The target is a DUF2218 domain-containing protein from Actinopolyspora, possibly just one domain of it. The binding site spans two helical stretches and the neighbouring loops and strands, and is rich in histidines and charged residues.

Target sequence: MLTSQAEVATERPQRYLAQLCKHFAHKADSEHDEEKGHVEFDVGRCDMHAEDRTLLLRARAEDREGIERVKQVVGTHLERFGARDELAVQWTDAEGS

The binder is an antibody Fv, numbered sequentially along each chain: VH: QVQLLESGAELARPGASVKLSCKASGYNATIAVIQWVRQRPGQGLEWIGAINIRSGSARYSQKFKGKATLTADTSSSTASMQLSSLASEDSAVYYCARNRPDPLYWGQGTSVTVSS VL: DIQMTQSPSSLSASLGGKVTITCKANQDINNDLAWYQHKPGKGPRLLIYYADKLESGISSRFSGSGSGRDYSFSISNLEPEDAATYYCLQDFVEPLTFGGGTKLEIK

Computed backbone of the complex, before any changes:
């Protein structure tokens, strides 16, 4: 199991958490509440937590291709949704430490 | 590799019903959203609807409400589509497809022929 | 509903040449656009996802670009096996909608 994490600074973590989960709900298994959510893709999963001024993302997959695909898809969508807030997603891989 | 195993070709009379199946196999196959799309002869691609195999929750294109009924069996990772009250315009190739984060990955298609 | 206008509906081009196909959405689709190759008797094959990302195992002769409402797809150094019908798909929101398709002939 490969994992990666991103801590995204934002004043609106609950808003972006909901926006991501709602966006993916038509093409993946996704649920959320005000504090946490997830999206289950066929190649892997991303868990999300809204914290004080931070949206925490945790990607998981069984292989390298899957983890990179999850990181790319979730990260790219969040950056585009949050372009006005200049959101940046930087992933830290756990297996590479 | 994710594979979609689709049921075989169907020949039906007007007014009949057919049930098409699509089994998702491979990595992470028991939890998936399955999309359904058709292509009539000489026409483009049309989205029919989608179903979450885990929850059984289905969504439909307005055009296909009442025509298509989507169901799922989580234990076998199989989605099914029943087409009812078949007419000649329902003759088409029907595809199931699976999301891989963003884009669809498609089965080979199932031909349905409604002959007068 | 999002409407996808794909142009042209057909193309004829020479081996080794380059073609470009366009899709225009009637509203912003946030780069949630894919390009597929479709040959008779087979399911559509993914070439490009998220507007400009090349799918694994697909030749770099295929490329995509665009944003917002306007998207393009190109094939360079055309080969005989590129003869097919090509479709764009938006999956930003349901209902999922496709462009009308472009039939490419190699001559």
């Amino acid at each position: 199991m490969l994992t990666s994490q991103a801590e995204v600074a934002t004043e609106r973590p609950q808003r972006y958490l909901a926006q991501l989960c709602k966006h993916f709900a038509h093409k993946a298994d996704s649920e959320h509440d005000e504090e946490k959510g997830h999206v289950e893709f066929d190649v892997g999963r991303c868990d999300m937590h809204a914290e004080d001024r931070t949206l925490l993302l945790r990607a998981r997959a069984e292989d390298r291709e899957g983890i990179e695909r999850v990181k790319q898809v979730v990260g790219t969508h969040l950056e585009r949704f949050g372009a006005r807030d200049e959101l940046a997603v930087q992933w830290t891989d756990a297996e590479g430490s | 590799q994710v594979q979609l195993l689709e049921s075989g070709a169907e020949l039906a009379r007007p007014g009949a019903s057919v049930k098409l199946s699509c089994k998702a196999s491979g990595y992470n196959a028991t939890i998936a959203v399955i999309q359904w799309v058709r292509q009539r002869p000489g026409q483009g691609l049309e989205w029919i609807g989608a179903i979450n195999i885990r929850s059984g929750s289905a969504r439909y294109s307005q055009k296909f409400k009442g025509k298509a009924t989507l169901t799922a069996d989580t234990s076998s990772s199989t989605a099914s589509m029943q087409l009812s009250s078949l007419a000649s315009e329902d003759s088409a190739v029907y595809y199931c497809a699976r999301n891989r984060p963003d884009p669809l990955y498609w089965g080979q298609g199932t031909s349905v022929t409604v002959s007068s | 509903d999002i409407q996808m206008t794909q142009s042209p509906s057909s193309l004829s081009a020479s081996l080794g040449g380059k073609v470009t196909i366009t899709c225009k959405a009637n509203q912003d689709i946030n780069n949630d656009l894919a390009w597929y190759q479709h040959k008779p008797g087979k399911g559509p094959r993914l070439l490009i996802y998220y507007a400009d990302k090349l799918e694994s195992g697909i030749s770099s002769r295929f490329s995509g670009s665009g944003s917002g409402r306007d998207y393009s797809f190109s094939i360079s150094n055309l080969e005989p096996e590129d003869a097919a019908t090509y479709y764009c798909l938006q999956d930003f929101v349901e209902p999922l909608t496709f462009g009308g398709g472009t039939k490419l002939e190699i001559k």

Every structure and binding change here is computed by a model, and none is measured. Each round mutates the current lead, the best design so far.

## Round 1: VL N30Y

VL N30, in CDR-L1, rests against target R80. With N30Y, predicted affinity falls. The model cannot place the variant reliably, so no contacts explain the loss, though a tyrosine ring may be too bulky here.

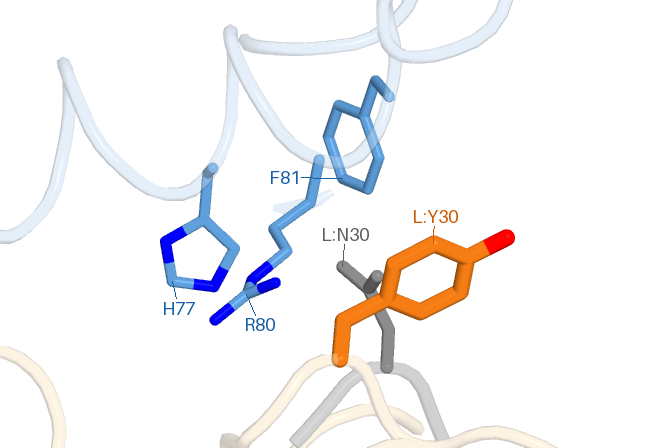
VL N30Y near target H77, R80 and F81, with the old side chain gray, the new one orange and target residues blue. Here and below, any dashes link polar atoms that lie close in one sampled model; the text follows the consensus of the predictions, so the two can differ.

## Round 2: VH P101L

VH P101, in CDR-H3, sits against target F41, R69 and V73. In silico, the P101L variant's affinity declines relative to the current lead. Leucine additionally reaches target V43 and V70, and its backbone hydrogen-bonds to D42. More contact is not necessarily better: the larger side chain may crowd this patch.

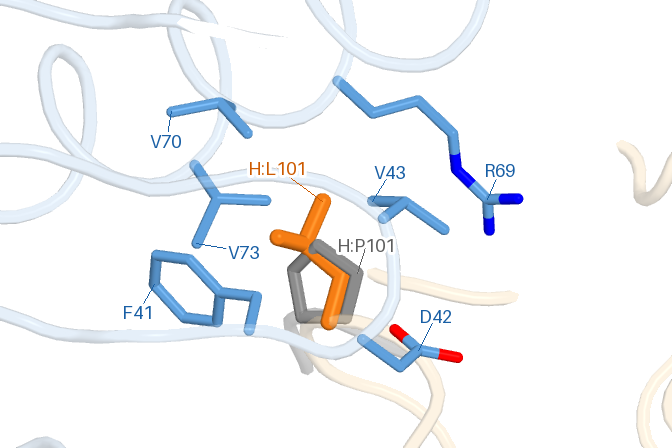
VH P101L among target F41, D42, V43, R69, V70 and V73.

## Round 3: VH V33K

VH V33, in CDR-H1, touches target K27 and A28. Variant V33K behaves in the model as a binder equivalent to the current lead, which stays. Lysine hydrogen-bonds to the backbone of target A25 and A28, but VL D91 loses its backbone bond to target K27. Gains and losses probably cancel.

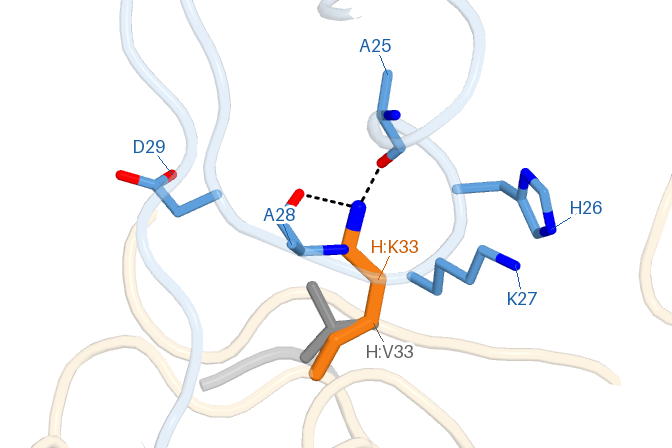
VH V33K beside target A25 through D29.

## Round 4: VH R98Q

VH R98, in CDR-H3, forms a salt bridge with target D42. Following R98Q, the complex is predicted to be less stable. No dependable structure emerges, but neutral glutamine cannot replace the charge pairing, which is the likely cost.

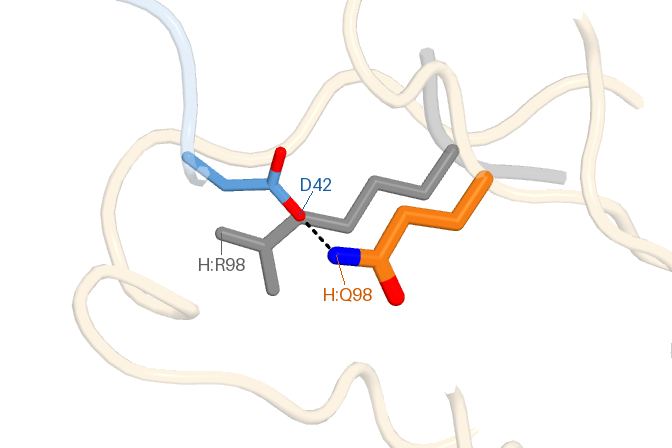
VH R98Q and target D42.

## Round 5: VH R54I, VH P101L, VL D91F

VH R54, in CDR-H2, pairs with target D29 and E31, while VH P101 touches F41, R69 and V73. VL D91, in CDR-L3, pairs with target K27 and makes backbone hydrogen bonds to H26 and K27.

With all three mutated, predicted affinity drops steeply, and the binding mode is unresolved. P101L is already unfavourable alone, and swapping charged partners for hydrophobic residues may compound the damage.

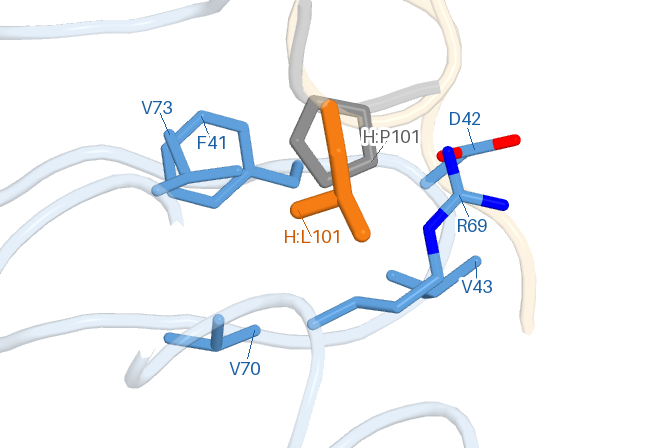
VH P101L with target F41, D42, V43, R69, V70 and V73.

## Round 6: VL S56G

VL S56, in CDR-L2, only grazes target E65. The S56G variant's computed affinity is on par with the current lead, and the mutation is not kept. Glycine makes no lasting contact, suggesting that the serine contributes little.

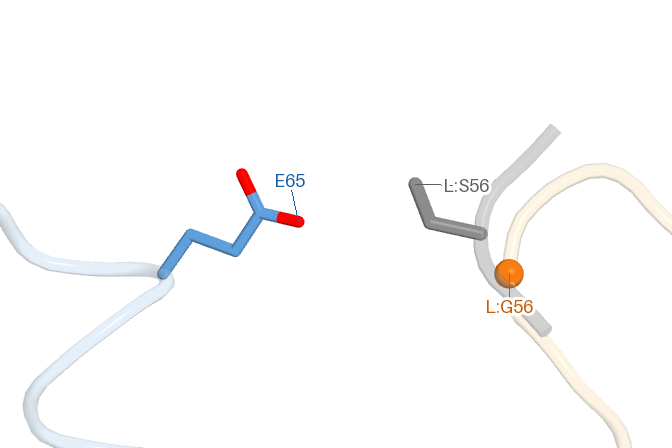
VL S56G near target E65.

## Round 7: VH Y27M, VH V33W, VL E55Y

In CDR-H1, VH Y27 leans on target D42 and VH V33 on K27 and A28. VL E55, in CDR-L2, forms a salt bridge with target R69.

The triple variant behaves in the model as a severely compromised binder, with no trustworthy placement. Tryptophan's rigid bulk may not fit where flexible lysine does, but the mutations cannot be judged separately.

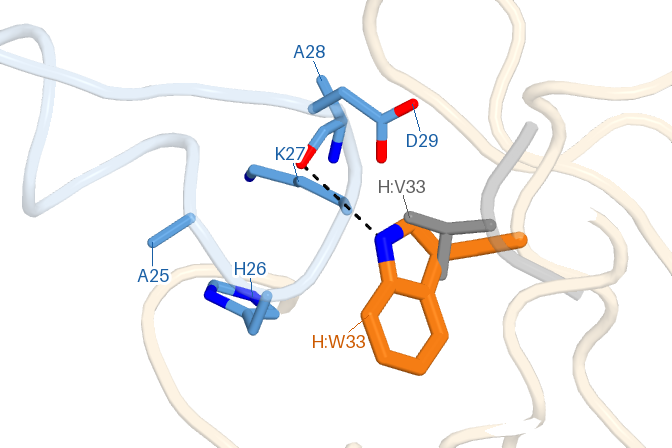
VH V33W beside target A25 through D29.

## Round 8: VH P103L

VH P103, in CDR-H3, has no consistent contact with the target. Following P103L, the modelled complex is more stable, and this variant becomes the current lead.

Leucine only brushes target R69. Elsewhere, VH Y27 gains a hydrogen bond to target E62, VH D102 settles against K27, and the VL N30 backbone bonds to R80. The benefit therefore looks indirect, perhaps because removing proline's constraint lets the loop seat better.

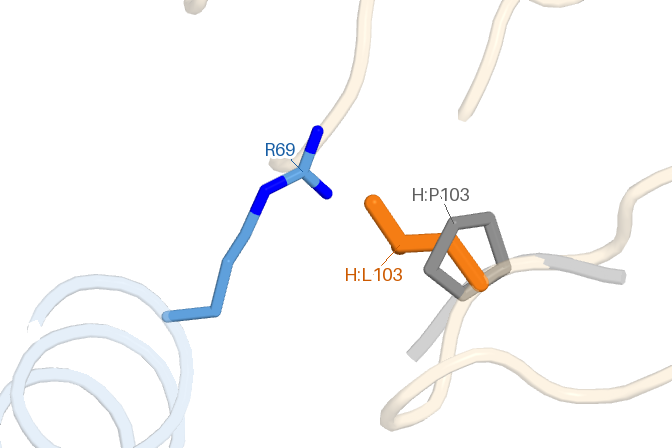
VH P103L near target R69.

## Round 9: VH R100H, VH P101V, VL F92Y

In CDR-H3, VH R100 lies against target D42 and V43, and VH P101 against F41, V43, R69 and V73. VL F92, in CDR-L3, touches target H23 and bonds to it through the backbone. With these mutations, predicted affinity rises, and all three are carried forward.

VH H100 and the V101 backbone hydrogen-bond to target D42, while VL Y92 extends to F81. VH D102 gains a salt bridge with R69, although hydrogen bonds from VH Y27 to E62 and VL Y49 to Q72 disappear. Removing an arginine near target R69 may ease repulsion, but no single mutation can take the credit.

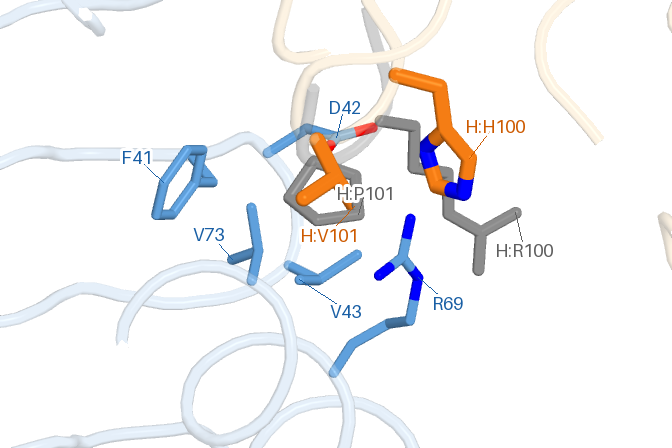
VH P101V and R100H with target F41, D42, V43, R69 and V73.

## Round 10: VH R59V

VH R59, in CDR-H2, touches target H26 and hydrogen-bonds to its backbone. In silico, the R59V variant's affinity matches the current lead, which is retained. Valine hardly reaches H26, and VL D32 and D91 lose hydrogen bonds to target H23 and H26, respectively. The contacts do not explain why these losses are tolerated.

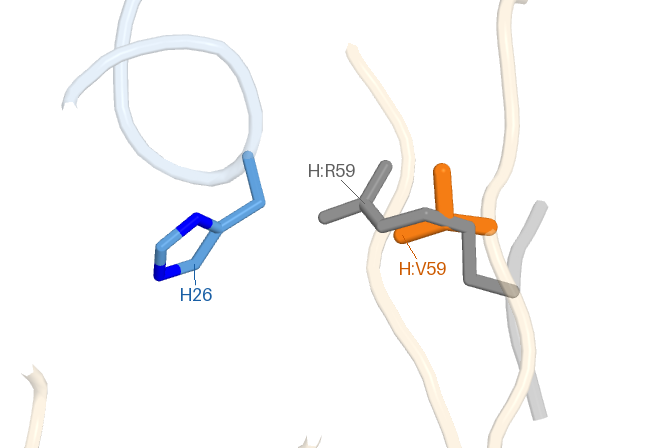
VH R59V next to target H26.

## Round 11: VH H100D, VL Y50Q, VL E94D

VH H100 hydrogen-bonds to target D42. VL Y50, in CDR-L2, rests on target H77, and VL E94, in CDR-L3, on H26. The variant is predicted to be a much poorer binder, and its orientation is uncertain. An aspartate facing D42 would plausibly be repelled, though the lost tyrosine ring or shortened glutamate could also matter.

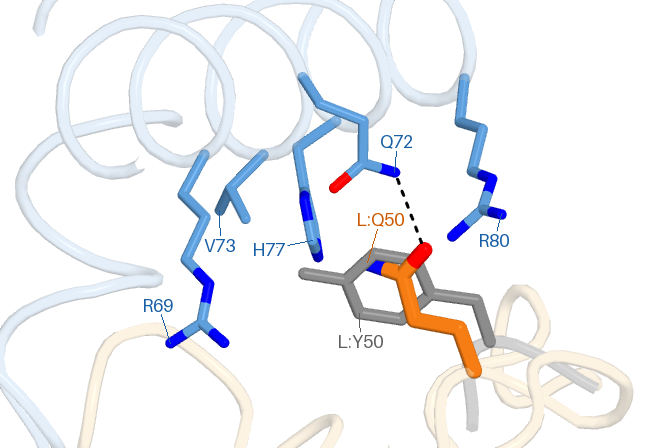
VL Y50Q near target R69, Q72, V73, H77 and R80.

## Round 12: VH N99D, VH D102Y, VL D32F

In CDR-H3, VH N99 touches target K27, while VH D102 contacts F24 and V73 and pairs with R69. VL D32, in CDR-L1, hydrogen-bonds to target H23 and H77.

Following these mutations, the computed complex is far less stable, with no reliable geometry. Replacing small acids with aromatic rings probably both removes polar partners and adds crowding, but individual effects are unknown.

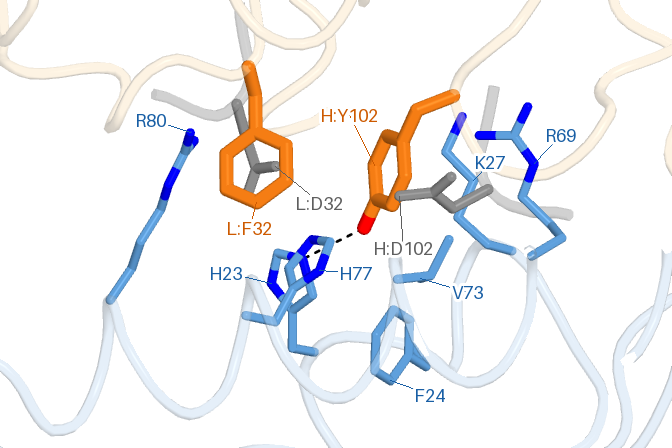
VH D102Y and VL D32F with target H23, F24, K27, R69, V73, H77 and R80.

## Round 13: VH A32V, VH D102K, VL D91S

VH A32, in CDR-H1, makes no persistent target contact. VH D102 and VL D91 form salt bridges with target R69 and K27, respectively. With the three mutations, predicted affinity falls sharply, and the model settles on no clear arrangement. Lysine at VH 102 would put a positive charge near R69 and K27, a plausible but unisolated cause.

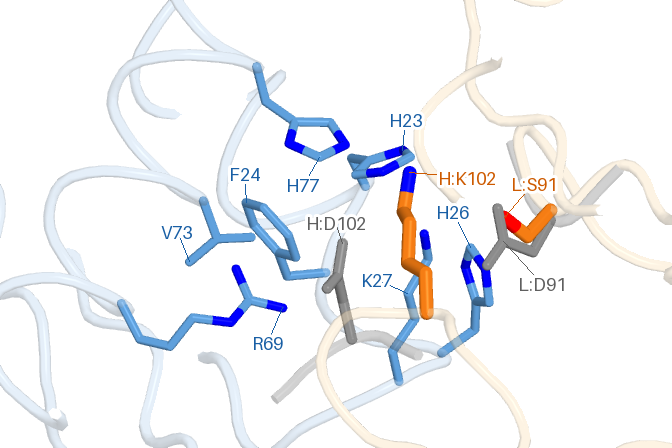
VH D102K and VL D91S, overlaid on the earlier design's pose, near target H26, K27 and R69.

## Round 14: VH D102V, VH L103I, VL Y50A

VH D102 pairs with target R69, VH L103 skims the same arginine, and VL Y50 lies against target H77. The variant's modelled affinity declines relative to the current lead.

Valine touches target F24 and K27 but cannot form the salt bridge, isoleucine still just skims R69, and alanine loses hold of the target. VL N30 and N31 also lose contacts with F81 and R80, respectively. The missing charge and ring are both likely contributors.

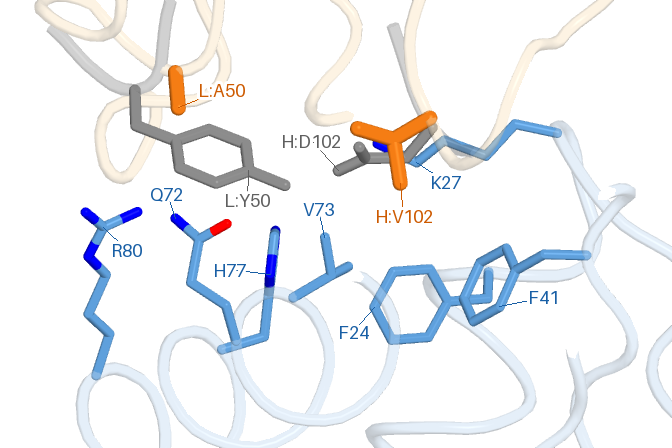
VH D102V and VL Y50A near target F24, K27, V73, H77 and R80.

## Round 15: VL D91S

VL D91 pairs with target K27 and makes backbone hydrogen bonds to H26 and K27. Variant D91S behaves in silico as an equivalent binder and is not adopted. Serine keeps only the backbone bond to K27, so this salt bridge seems dispensable. Round 13's loss thus more likely reflects VH D102K, VH A32V or the combination.

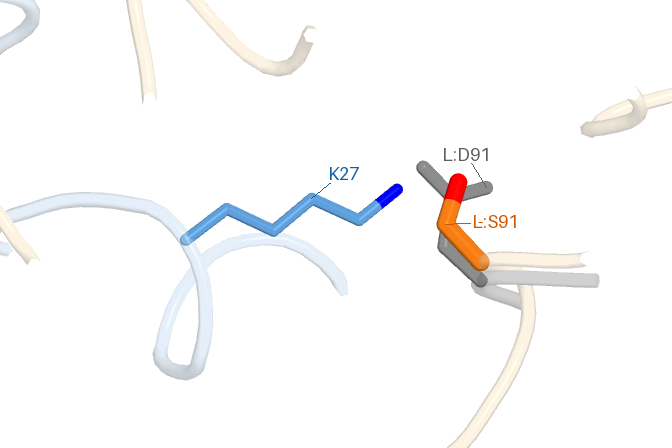
VL D91S and target K27.

## Round 16: VH V101A

VH V101 contacts target F41, V43, R69 and V73, and its backbone bonds to D42. Following V101A, the complex is predicted to be more stable, making this the current lead.

Alanine keeps the backbone bond and the R69 contact but gives up the rest. VH L103 now rests properly against target R69, and VL Y50 reaches T76. Together with leucine's loss in round 2, this suggests a tight spot where a small side chain lets its neighbours approach.

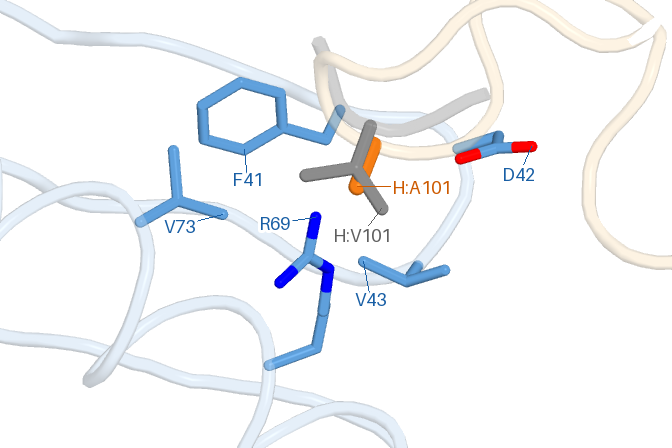
VH V101A among target F41, D42, V43, R69 and V73.

## Round 17: VL E55D

VL E55, which pairs with target R69 in the starting design, has no stable target contact in the current lead. With E55D, predicted affinity holds steady, and the lead is unchanged. Aspartate makes no regular contact either, so shortening this acid probably matters little.

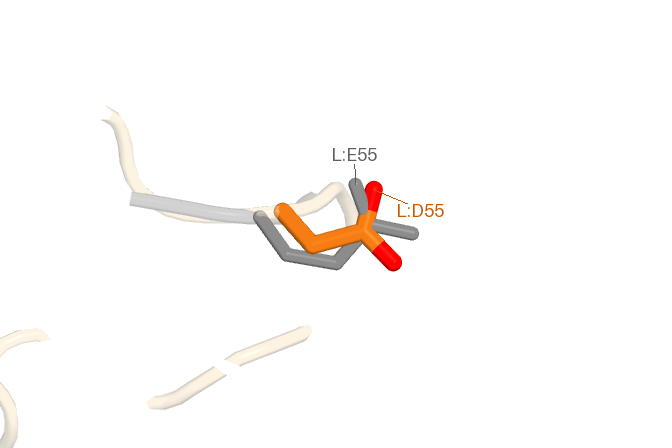
VL E55D, with no target residue close enough to be drawn.

## What the predictions favour

The best design is the round 16 variant, carrying VH R100H, P101A and P103L with VL F92Y. It is predicted to bind far better than the starting design, and its interface is modelled with confidence.

Final sequence: VH: QVQLLESGAELARPGASVKLSCKASGYNATIAVIQWVRQRPGQGLEWIGAINIRSGSARYSQKFKGKATLTADTSSSTASMQLSSLASEDSAVYYCARNHADLLYWGQGTSVTVSS VL: DIQMTQSPSSLSASLGGKVTITCKANQDINNDLAWYQHKPGKGPRLLIYYADKLESGISSRFSGSGSGRDYSFSISNLEPEDAATYYCLQDYVEPLTFGGGTKLEIK

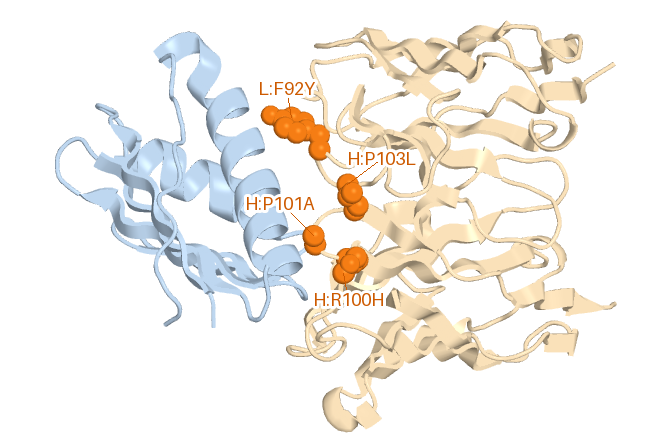
The final complex, with the target pale blue, the binder pale orange and side chains that differ from the start as orange spheres.

CDR-H3 carries the centre of the modelled interface, between target D42 and R69. The predictions favour a positive charge at VH 98 for D42, a small residue at VH 101 whose backbone can bond to D42, and leucine over proline at VH 103. Histidine at VH 100 and an acid at VH 102 also suit these partners, though both are tested only in combinations.

Around this centre, VH R54 pairs with target D29 and E40. VL N30, N31 and D32 offer compact polar groups to target R80, with D32 also bonding to H23 and H77. Aromatic rings at VL 50 and 92 cover target H77 and H23, respectively. VH 33 and 59 and VL 55, 56 and 91 each tolerate a substitution without predicted gain.

The predictions argue against bulk at VH 101 or VL 30 and against neutralising VH R98. Less directly, they discourage placing like charges opposite target D42 or R69, or replacing several polar partners with large hydrophobic residues at once.